Mutating a minibinder against a Flammeovirga DUF4286 protein

The starting design was a 92-residue minibinder that laid a helix across the target's strands and paired a strand alongside them.

Target, a DUF4286 domain-containing protein from Flammeovirga: MIIYNISFHVDDEVLSTWKEWMKTYFIPEVTNTKCFKSHKLMKLLSEKAEATGSNFALMLDVESLSNADRFMRQHEQSLHIQLKQKFGEKVSQFRSVLREETI

Starting binder: SEEDEEEERRLLRRLKNAEKVLRMVIREIKRRGKGSRITMPVIFDLDDGSRLTVTLNFPRDMPVDDVLARFRAKYLPLFRVYLRRLRRRRRQ

In silico complex, binder last:
Amino acid sequence: MIIYNISFHVDDEVLSTWKEWMKTYFIPEVTNTKCFKSHKLMKLLSEKAEATGSNFALMLDVESLSNADRFMRQHEQSLHIQLKQKFGEKVSQFRSVLREETI
Amino acid sequence: SEEDEEEERRLLRRLKNAEKVLRMVIREIKRRGKGSRITMPVIFDLDDGSRLTVTLNFPRDMPVDDVLARFRAKYLPLFRVYLRRLRRRRRQ
């Protein structure tokens, strides 16, 4: 199993705008790269009303490390630049790439 | 300086938020996965255009809190190097 994860922290003031941008731009752009088999957007549930911002993980199933590498070389930087230009410091991102070993 | 302190607070908030999200991600991966070990580079793009990478390698059955403690232990030295680099550039 190989998972490409893109995780976001989103300030409250841009949350509605970011959700629409994810739906209409970011996720379509990611799926149109054809690097991934499937995607799932997960939201971290907060117990506290006083918690600031919202945390999300976009979990992307990848057929091979070659597809993940192609995404990182050809697409990832452009998408990061678009995120930064639109939201600045109000949305932050990190990525993780998981590979399992069977033995 | 006040700018340096603000940058440090912002970066520490990013680490704290990352730990929360990583807990959720690792739990999901443990639930779905069947492997015995997990290799997981975690990649942050920093404001100066550089990249901070922390690579985790752990047994699938390792408690999440122990994984996150390893993450924190690897992240903090790299974070301090980055902050020193930022402070030097601002002074110049």
């Amino acid at each position: 199993m190989i998972i490409y994860n893109i995780s976001f922290h989103v300030d409250d003031e841009v949350l509605s705008t970011w959700k629409e941008w994810m739906k209409t731009y970011f996720i379509p752009e990611v799926t149109n790269t054809k690097c991934f088999k499937s995607h799932k957007l997960m939201k971290l549930l907060s117990e506290k009303a006083e918690a600031t911002g919202s945390n999300f993980a976009l979990m992307l199933d990848v057929e091979s490390l070659s597809n993940a590498d192609r995404f990182m070389r050809q697409h990832e930087q452009s998408l990061h630049i678009q995120l930064k230009q639109k939201f600045g410091e109000k949305v932050s991102q990190f990525r993780s790439v998981l590979r399992e070993e069977t033995i | 300086s006040e700018e340096d302190e603000e940058e440090e607070r912002r970066l520490l908030r990013r680490l704290k938020n990352a730990e929360k999200v990583l807990r959720m991600v690792i739990r999901e991966i443990k639930r779905r996965g069947k492997g015995s070990r997990i290799t997981m580079p975690v990649i942050f793009d920093l404001d100066d255009g550089s990249r901070l990478t922390v690579t985790l390698n752990f047994p699938r059955d390792m408690p999440v809190d122990d994984v996150l403690a390893r993450f924190r232990a690897k992240y903090l030295p790299l974070f301090r190097v980055y902050l020193r680099r930022l402070r030097r550039r601002r002074r110049q």

The binder's first helix made contact from Asn17 to Arg32, and its first strand formed backbone hydrogen bonds with target Arg95, Val97, Arg99 and Glu101. Side chains from both gathered around target Phe94.

All structures and binding changes here were computed, with nothing measured at the bench. Each design was made from the best one so far, called the template. Mutated residues belong to the binder, and the partners they touch belong to the target.

1. R31V/V42I. Arg31 sat near the like-charged Lys40, and Val42 touched Phe94 and Ser96. The design was predicted to bind about as well as the start, which remained the template. Val31 made no lasting contact and Ile42 kept the same partners, so removing the apparent repulsion brought no evident benefit.

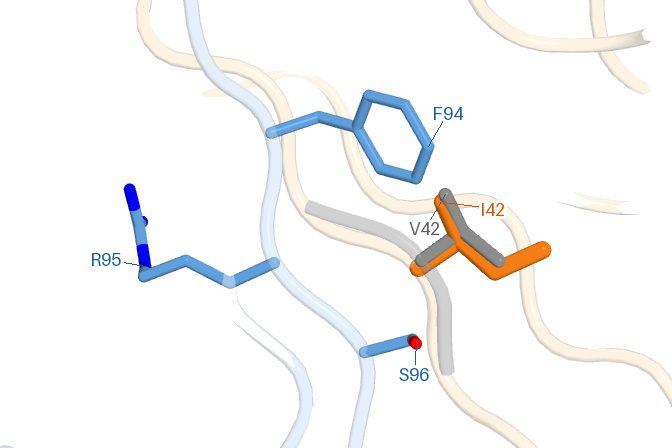
V42I beside target Phe94, Arg95 and Ser96, with the old side chain gray, the new one orange and target residues blue. Each close-up shows one of several predicted models, with close polar atoms joined by dashes; the discussion ignores those that don't recur across predictions.

2. R31K/I38V/F44Y. Arg31 lay near Lys40, while in the strand Ile38 rested on Leu98 and Phe44 on Phe94. This combination was predicted to bind more weakly. Lys31 had no stable partner and Tyr44 still met Phe94, but Val38 left Leu98 and only grazed Arg99. Lost hydrophobic packing may have contributed.

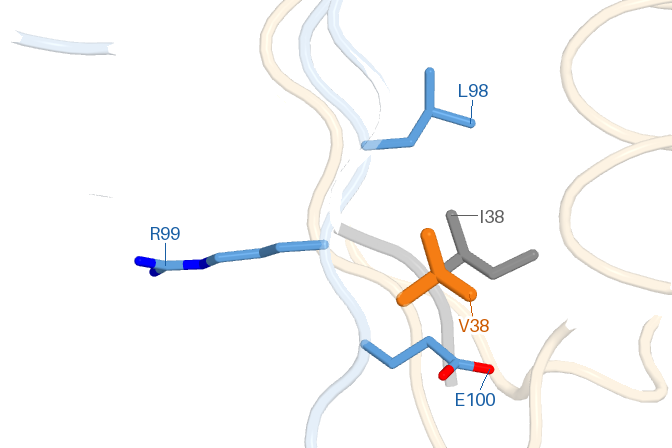
I38V beside target Leu98, Arg99 and Glu100.

3. N17H/K20H/L22I. In the helix, Asn17 hydrogen-bonded to His9, Lys20 brushed Leu44, and Leu22 touched Phe94. Predicted binding was far worse. His17 reached more of the target, including the Phe8 backbone, and His20 lay against Leu44, but Ile22 lost Phe94. That loss or crowding by His17 could have outweighed the added contacts.

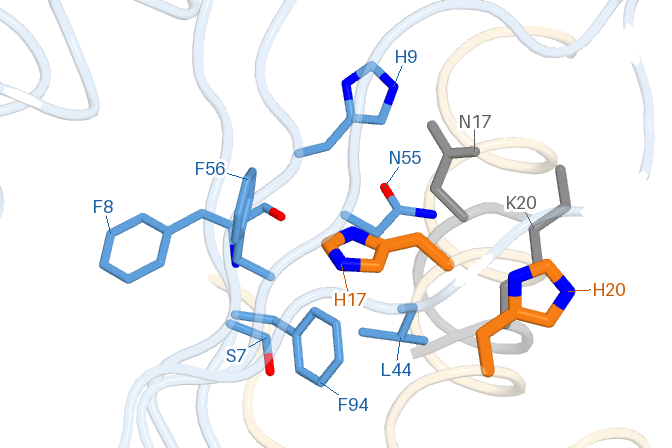
N17H/K20H with target Ser7, Phe8, His9, Leu44 and Phe94.

4. S36P/I43W. Ser36, in the loop, hydrogen-bonded to the backbones of Glu101 and Ile103, and Ile43 paired with Arg95. The design was predicted to bind more tightly and became the template. Pro36 rested on Thr102 and Ile103. Trp43 kept the strand pairing, spread over Tyr4, Met72, Ser96 and Val97, and hydrogen-bonded to Glu76. Either a stiffer loop or the broad indole ring might have helped.

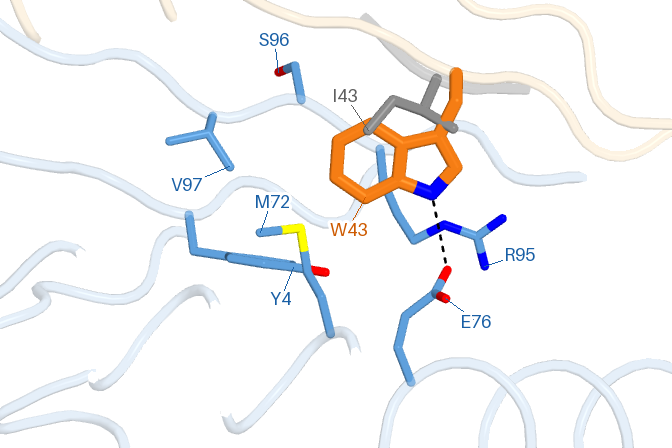
I43W with target Tyr4, Met72, Glu76 and Arg95 to Val97.

5. K20M/V21L/F44I. In this template Lys20 touched Leu44 and formed a salt bridge with Glu47, Val21 sat among Ser7, Asn55, Ala57 and Phe94, and Phe44 met Phe94. The result was predicted to bind much more weakly. Met20 lost the salt bridge, Leu21 traded Ala57 for Phe56, and Ile44 scarcely reached Phe94. Disturbed packing around Phe94 was a plausible cause.

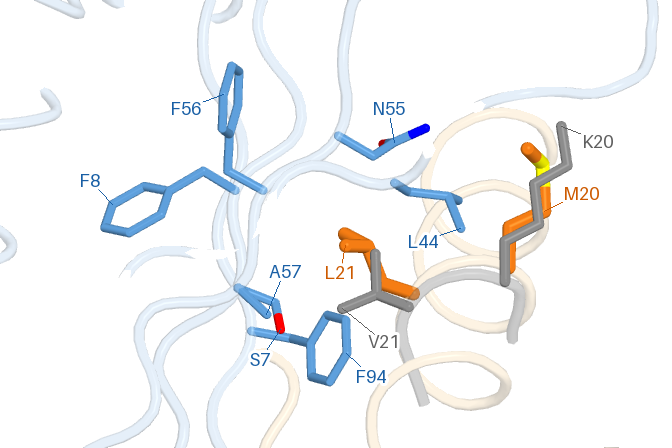
K20M/V21L with target Ser7, Leu44, Asn55 to Ala57 and Phe94.

6. G35A/T53I. The Gly35 backbone hydrogen-bonded to Glu100, while Thr53, in the second strand, had no regular partner. The pair was predicted to bind worse. Ala35 kept the bond and added packing against Glu100, and Ile53 stayed off the target. The contacts did not explain the drop, though the loop may need glycine's flexibility.

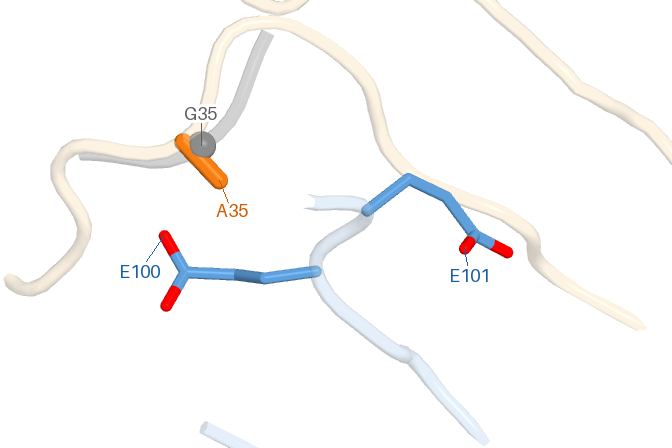
G35A beside target Glu100 and Glu101.

7. I29V/W43I/R51Q. Ile29 touched Met1 and Leu98, Trp43 covered the patch around Tyr4 and Met72, and Arg51 bridged to Glu76 near Arg95. Predicted binding hardly changed, and the template stayed. Val29 added Ile3, Ile43 retained only Arg95, and Gln51 lost the salt bridge. The tryptophan's broad contacts therefore looked dispensable, unless the other mutations compensated.

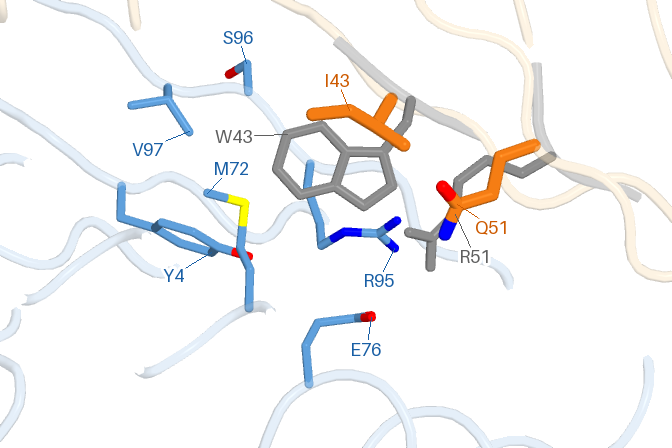
W43I/R51Q with target Tyr4, Met72, Glu76 and Arg95.

8. E28A/R32M/R37V. Glu28 and Arg32 formed salt bridges with Lys40 and Asp61 respectively, and Arg37 lay on Glu101 and Ile103. This design was predicted to bind far worse. Ala28 touched Met42, Met32 touched Met1 and Ile3, and Val37 held Glu101 but lost Ile103. Nonpolar contacts apparently could not replace the charge pairs and long side chains.

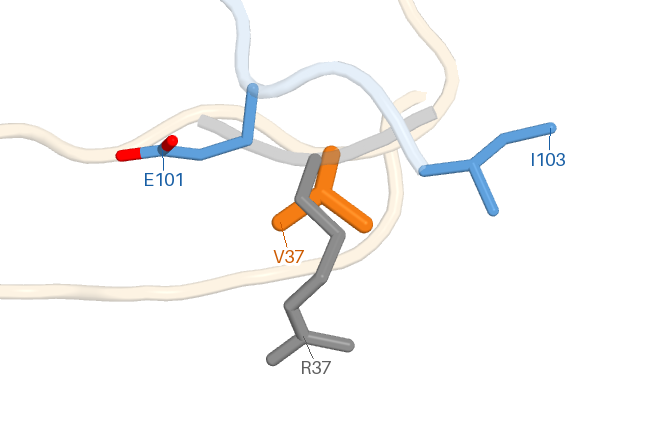
R37V beside target Glu101 and Ile103.

9. I29F/T39R/W43I. Ile29 touched Met1 and Leu98, Thr39 paired with Arg99 and hydrogen-bonded to Glu101, and Trp43 reached Tyr4, Met72 and Glu76. Predicted to bind better, this became the template, with Pro36 carried along. Phe29 added Ile3, Arg99 and Glu100. Arg39 kept the backbone pairing and lay along Glu101 and the like-charged Arg99, while Ile43 held only Arg95. Binder Asn57 also gained a hydrogen bond to Glu101. Extra packing near the target's chain ends may have helped, but no single mutation could be credited.

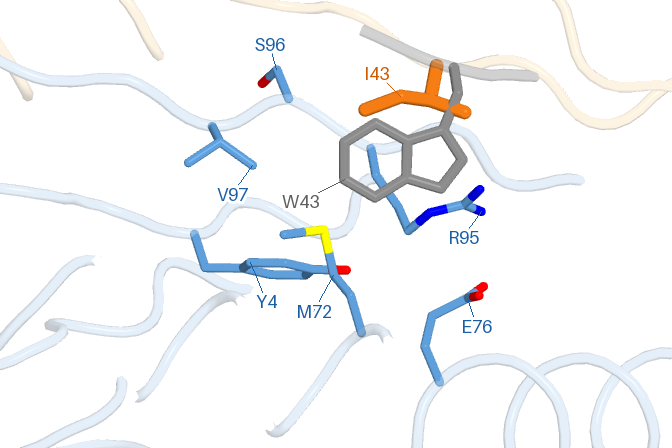
W43I with target Tyr4, Met72, Glu76 and Arg95 to Val97.

10. F29Y/V42I. Phe29 lay among Met1, Ile3 and Leu98 to Glu100, and Val42 touched Phe94. The prediction was essentially level, leaving the template in place. Tyr29 kept most of the packing and hydrogen-bonded to the Met1 and Glu100 backbones, and Ile42 added Ser96. Binder Gly35 lost its bond to Glu100, perhaps offsetting those gains.

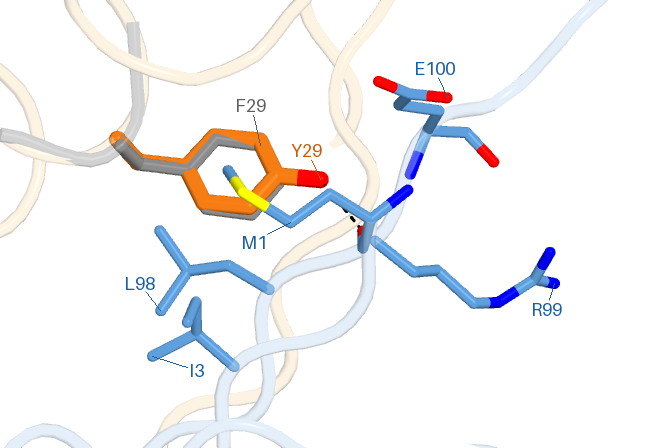
F29Y among target Met1, Ile3 and Leu98 to Glu100.

11. F29I/I43Q. Phe29 occupied the site between Met1 and Leu98, and Ile43 leaned on Arg95. Together these mutations gave weaker predicted binding. Ile29 lost Met1 and Glu100, Gln43 exchanged packing on Arg95 for a hydrogen bond, and binder Glu28 lost its bridge to Lys40. Reduced nonpolar contact may have mattered.

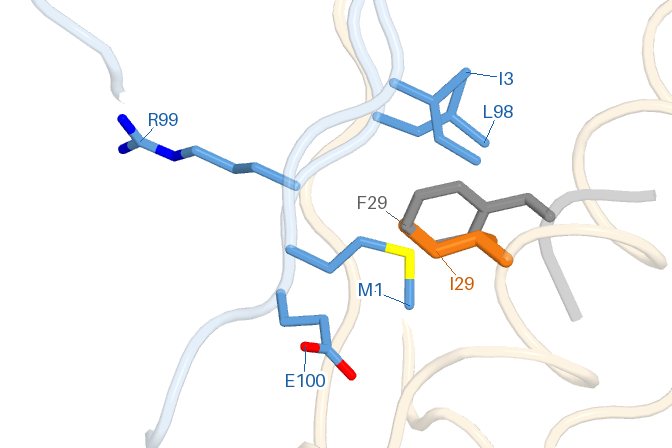
F29I among target Met1, Ile3 and Leu98 to Glu100.

12. A18P/V25P/F29W. Along the helix, Ala18 touched Phe94, Val25 sat on Asn5, Met59 and Leu98, and Phe29 lay by Met1 and Ile3. The design was predicted to bind far more weakly and could not be placed reliably on the target. Prolines interrupt helical hydrogen bonding, making a distorted helix likely, although tryptophan's bulk could also have interfered.

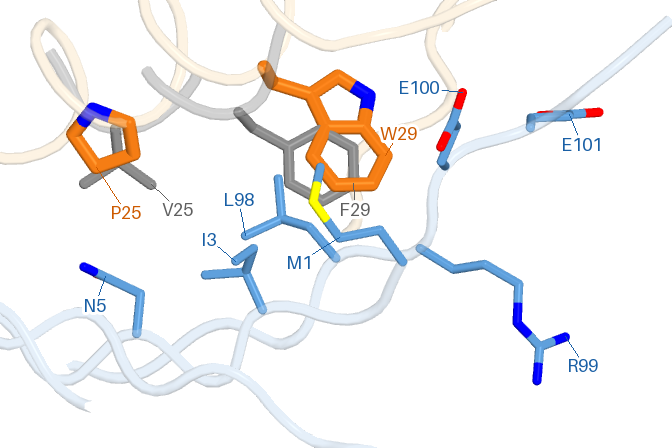
V25P/F29W with target Met1, Ile3, Asn5 and Leu98 to Glu101.

13. A18R/R32E/R37K. Ala18 touched Phe94, Arg32 rested on Met1 near Lys40, and Arg37 held Glu101 and Ile103. This was predicted to bind about equally well and was not carried forward. Arg18 and Lys37 kept those partners, and Glu32 formed a salt bridge with Lys40. As in design 1, relieving repulsion there brought no net gain, possibly because water already screened the charges.

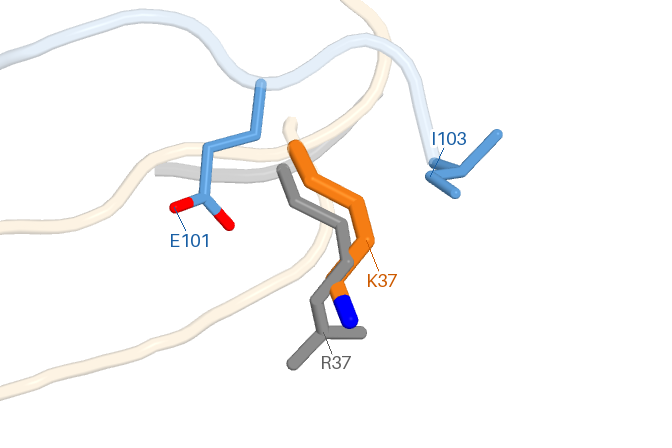
R37K beside target Glu101 and Ile103.

14. F29E/F44M/R51K. Phe29 covered Met1, Ile3 and Leu98 to Glu100, Phe44 met Phe94, and Arg51 bridged to Glu76. Much weaker binding was predicted. Met44 and Lys51 retained their partners, whereas Glu29 held only Ile3 and Leu98. A carboxylate against those hydrophobic side chains was probably costly, and losing the ring at 44 may have added to it.

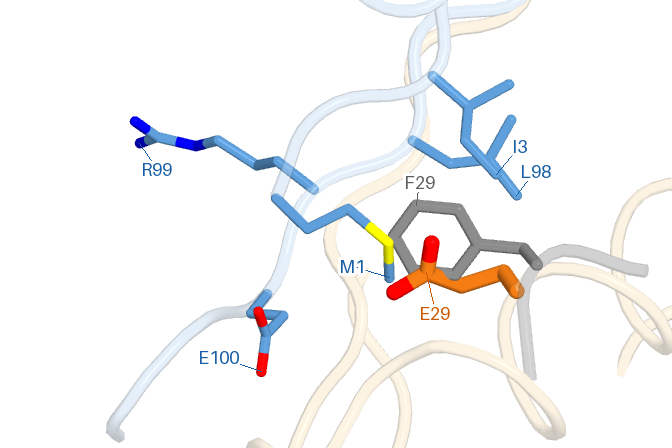
F29E among target Met1, Ile3 and Leu98 to Glu100.

15. V21I/V25R/F29I. Val21 touched Asn55 and Phe94, Val25 sat on Asn5, Met59 and Leu98, and Phe29 adjoined Met1 and Ile3. The design was predicted to bind far worse, with no trustworthy arrangement from which to read contacts. A long, charged arginine in valine's largely nonpolar site was the likeliest problem.

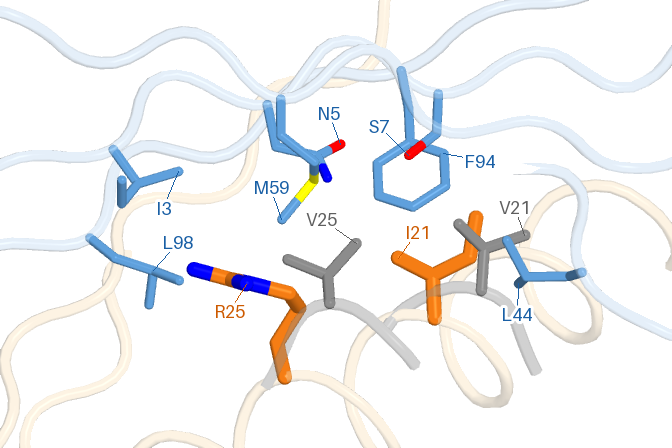
V21I/V25R with target Asn5, Ser7, Met59, Phe94 and Leu98.

16. F29V/F79M. Phe29 spanned Met1, Ile3 and Leu98 to Glu100, while Phe79, in the second helix, had no persistent target contact. Predicted binding stayed about the same, as did the template. Val29 kept Met1, Ile3 and Leu98, and Met79 remained off the interface. This suggested that reaching those hydrophobic partners mattered more than having a ring.

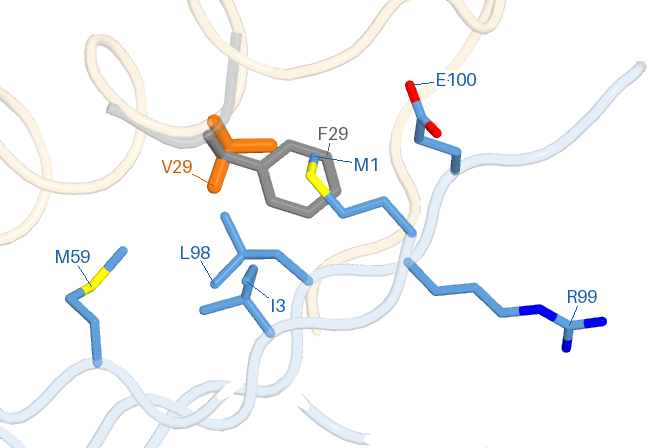
F29V with target Met1, Ile3, Met59 and Leu98 to Glu100.

17. V21L/F29L/R37H. Val21 met Asn55 and Phe94, Phe29 lay in its site by Ile3, and Arg37 held Glu101 and Ile103. This set was predicted to bind much worse. Leu21 extended to Ser7 and Phe56, Leu29 kept only Met1 and Leu98, and His37 lost the hydrogen bond to Ile103. Leu21 also appeared in design 5, hinting that it fitted poorly, though it was never tested alone.

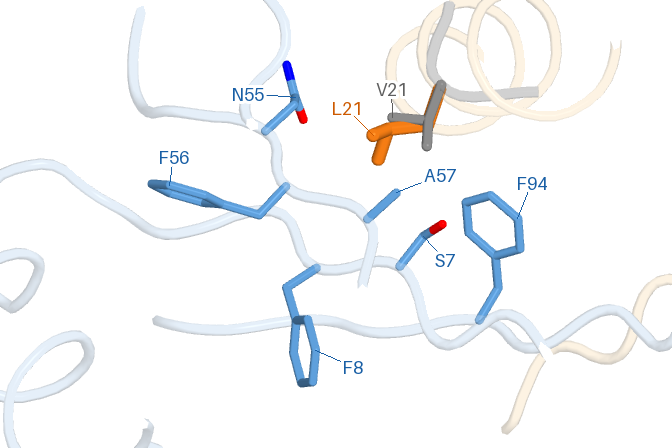
V21L with target Ser7, Phe8, Asn55 to Ala57 and Phe94.

18. K20H/K34E. Lys20 only skimmed Leu44, and Lys34 bonded to Glu100 through its backbone. No real change in binding was predicted, so the template was kept. His20 and Glu34 reproduced those contacts, which presumably depended little on the side chains.

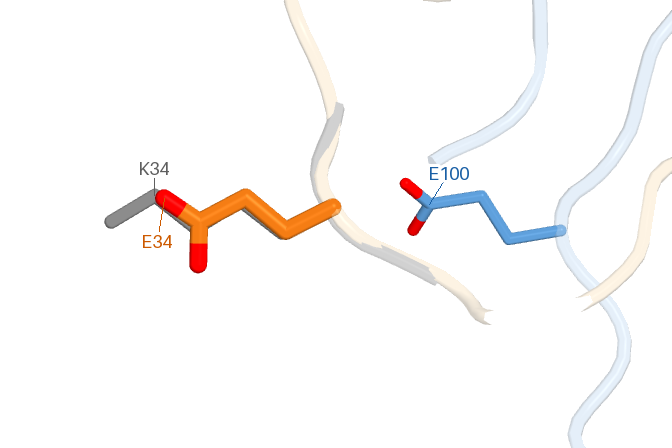
K34E beside target Glu100.

19. E28D/P36V. Glu28 bridged to Lys40 and touched Met42 and Met59, and Pro36 rested on Thr102. The design was predicted to bind about as tightly as the template and did not replace it. Asp28 lost Met59 but kept the salt bridge, while Val36 added Ile103 and backbone pairing with Glu101. Both seemed adequate substitutes.

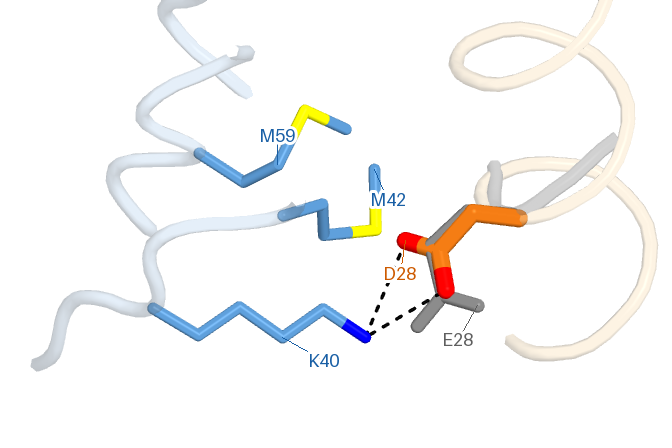
E28D beside target Lys40, Met42 and Met59.

The best overall was design 9, which differed from the start by I29F/S36P/T39R and was predicted to bind far more tightly than it.

Final binder: SEEDEEEERRLLRRLKNAEKVLRMVIREFKRRGKGPRIRMPVIFDLDDGSRLTVTLNFPRDMPVDDVLARFRAKYLPLFRVYLRRLRRRRRQ

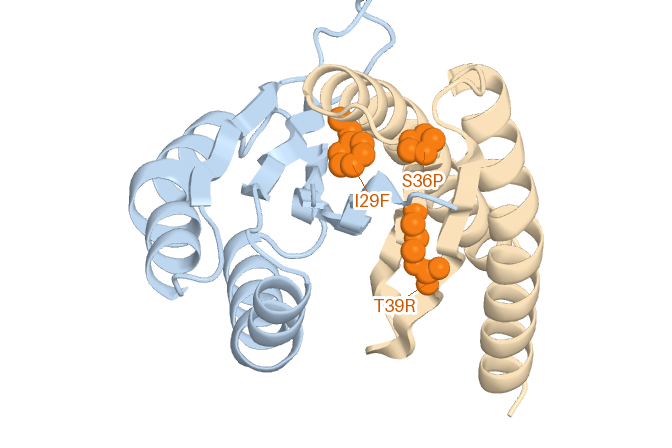
The final complex, with the target pale blue, the binder pale orange and the side chains changed from the start as orange spheres.

For this target, the predictions favored a binder strand paired along target Arg95 to Glu101, next to a helix with a hydrophobic face. On that helix they favored compact valines at 21 and 25, and Phe, Tyr or Val at 29 reaching target Met1, Ile3 and Leu98. The best design also kept binder Leu22, Val42 and Phe44 around target Phe94, a hydrophobic residue at 43 against target Arg95, and an acid at 28 facing target Lys40. Binder Gly35, Pro36, Arg37 and Arg39 followed the target's C-terminal stretch, with Val at 36 and Lys at 37 tolerated.

The predictions disfavored designs with proline in the contact helix, charge at 25 or 29, leucine at 21, or trimmed hydrophobic side chains at 38 and 44. Because mutations always came in groups, these preferences remain inferences, and added contacts alone were a poor guide to predicted binding.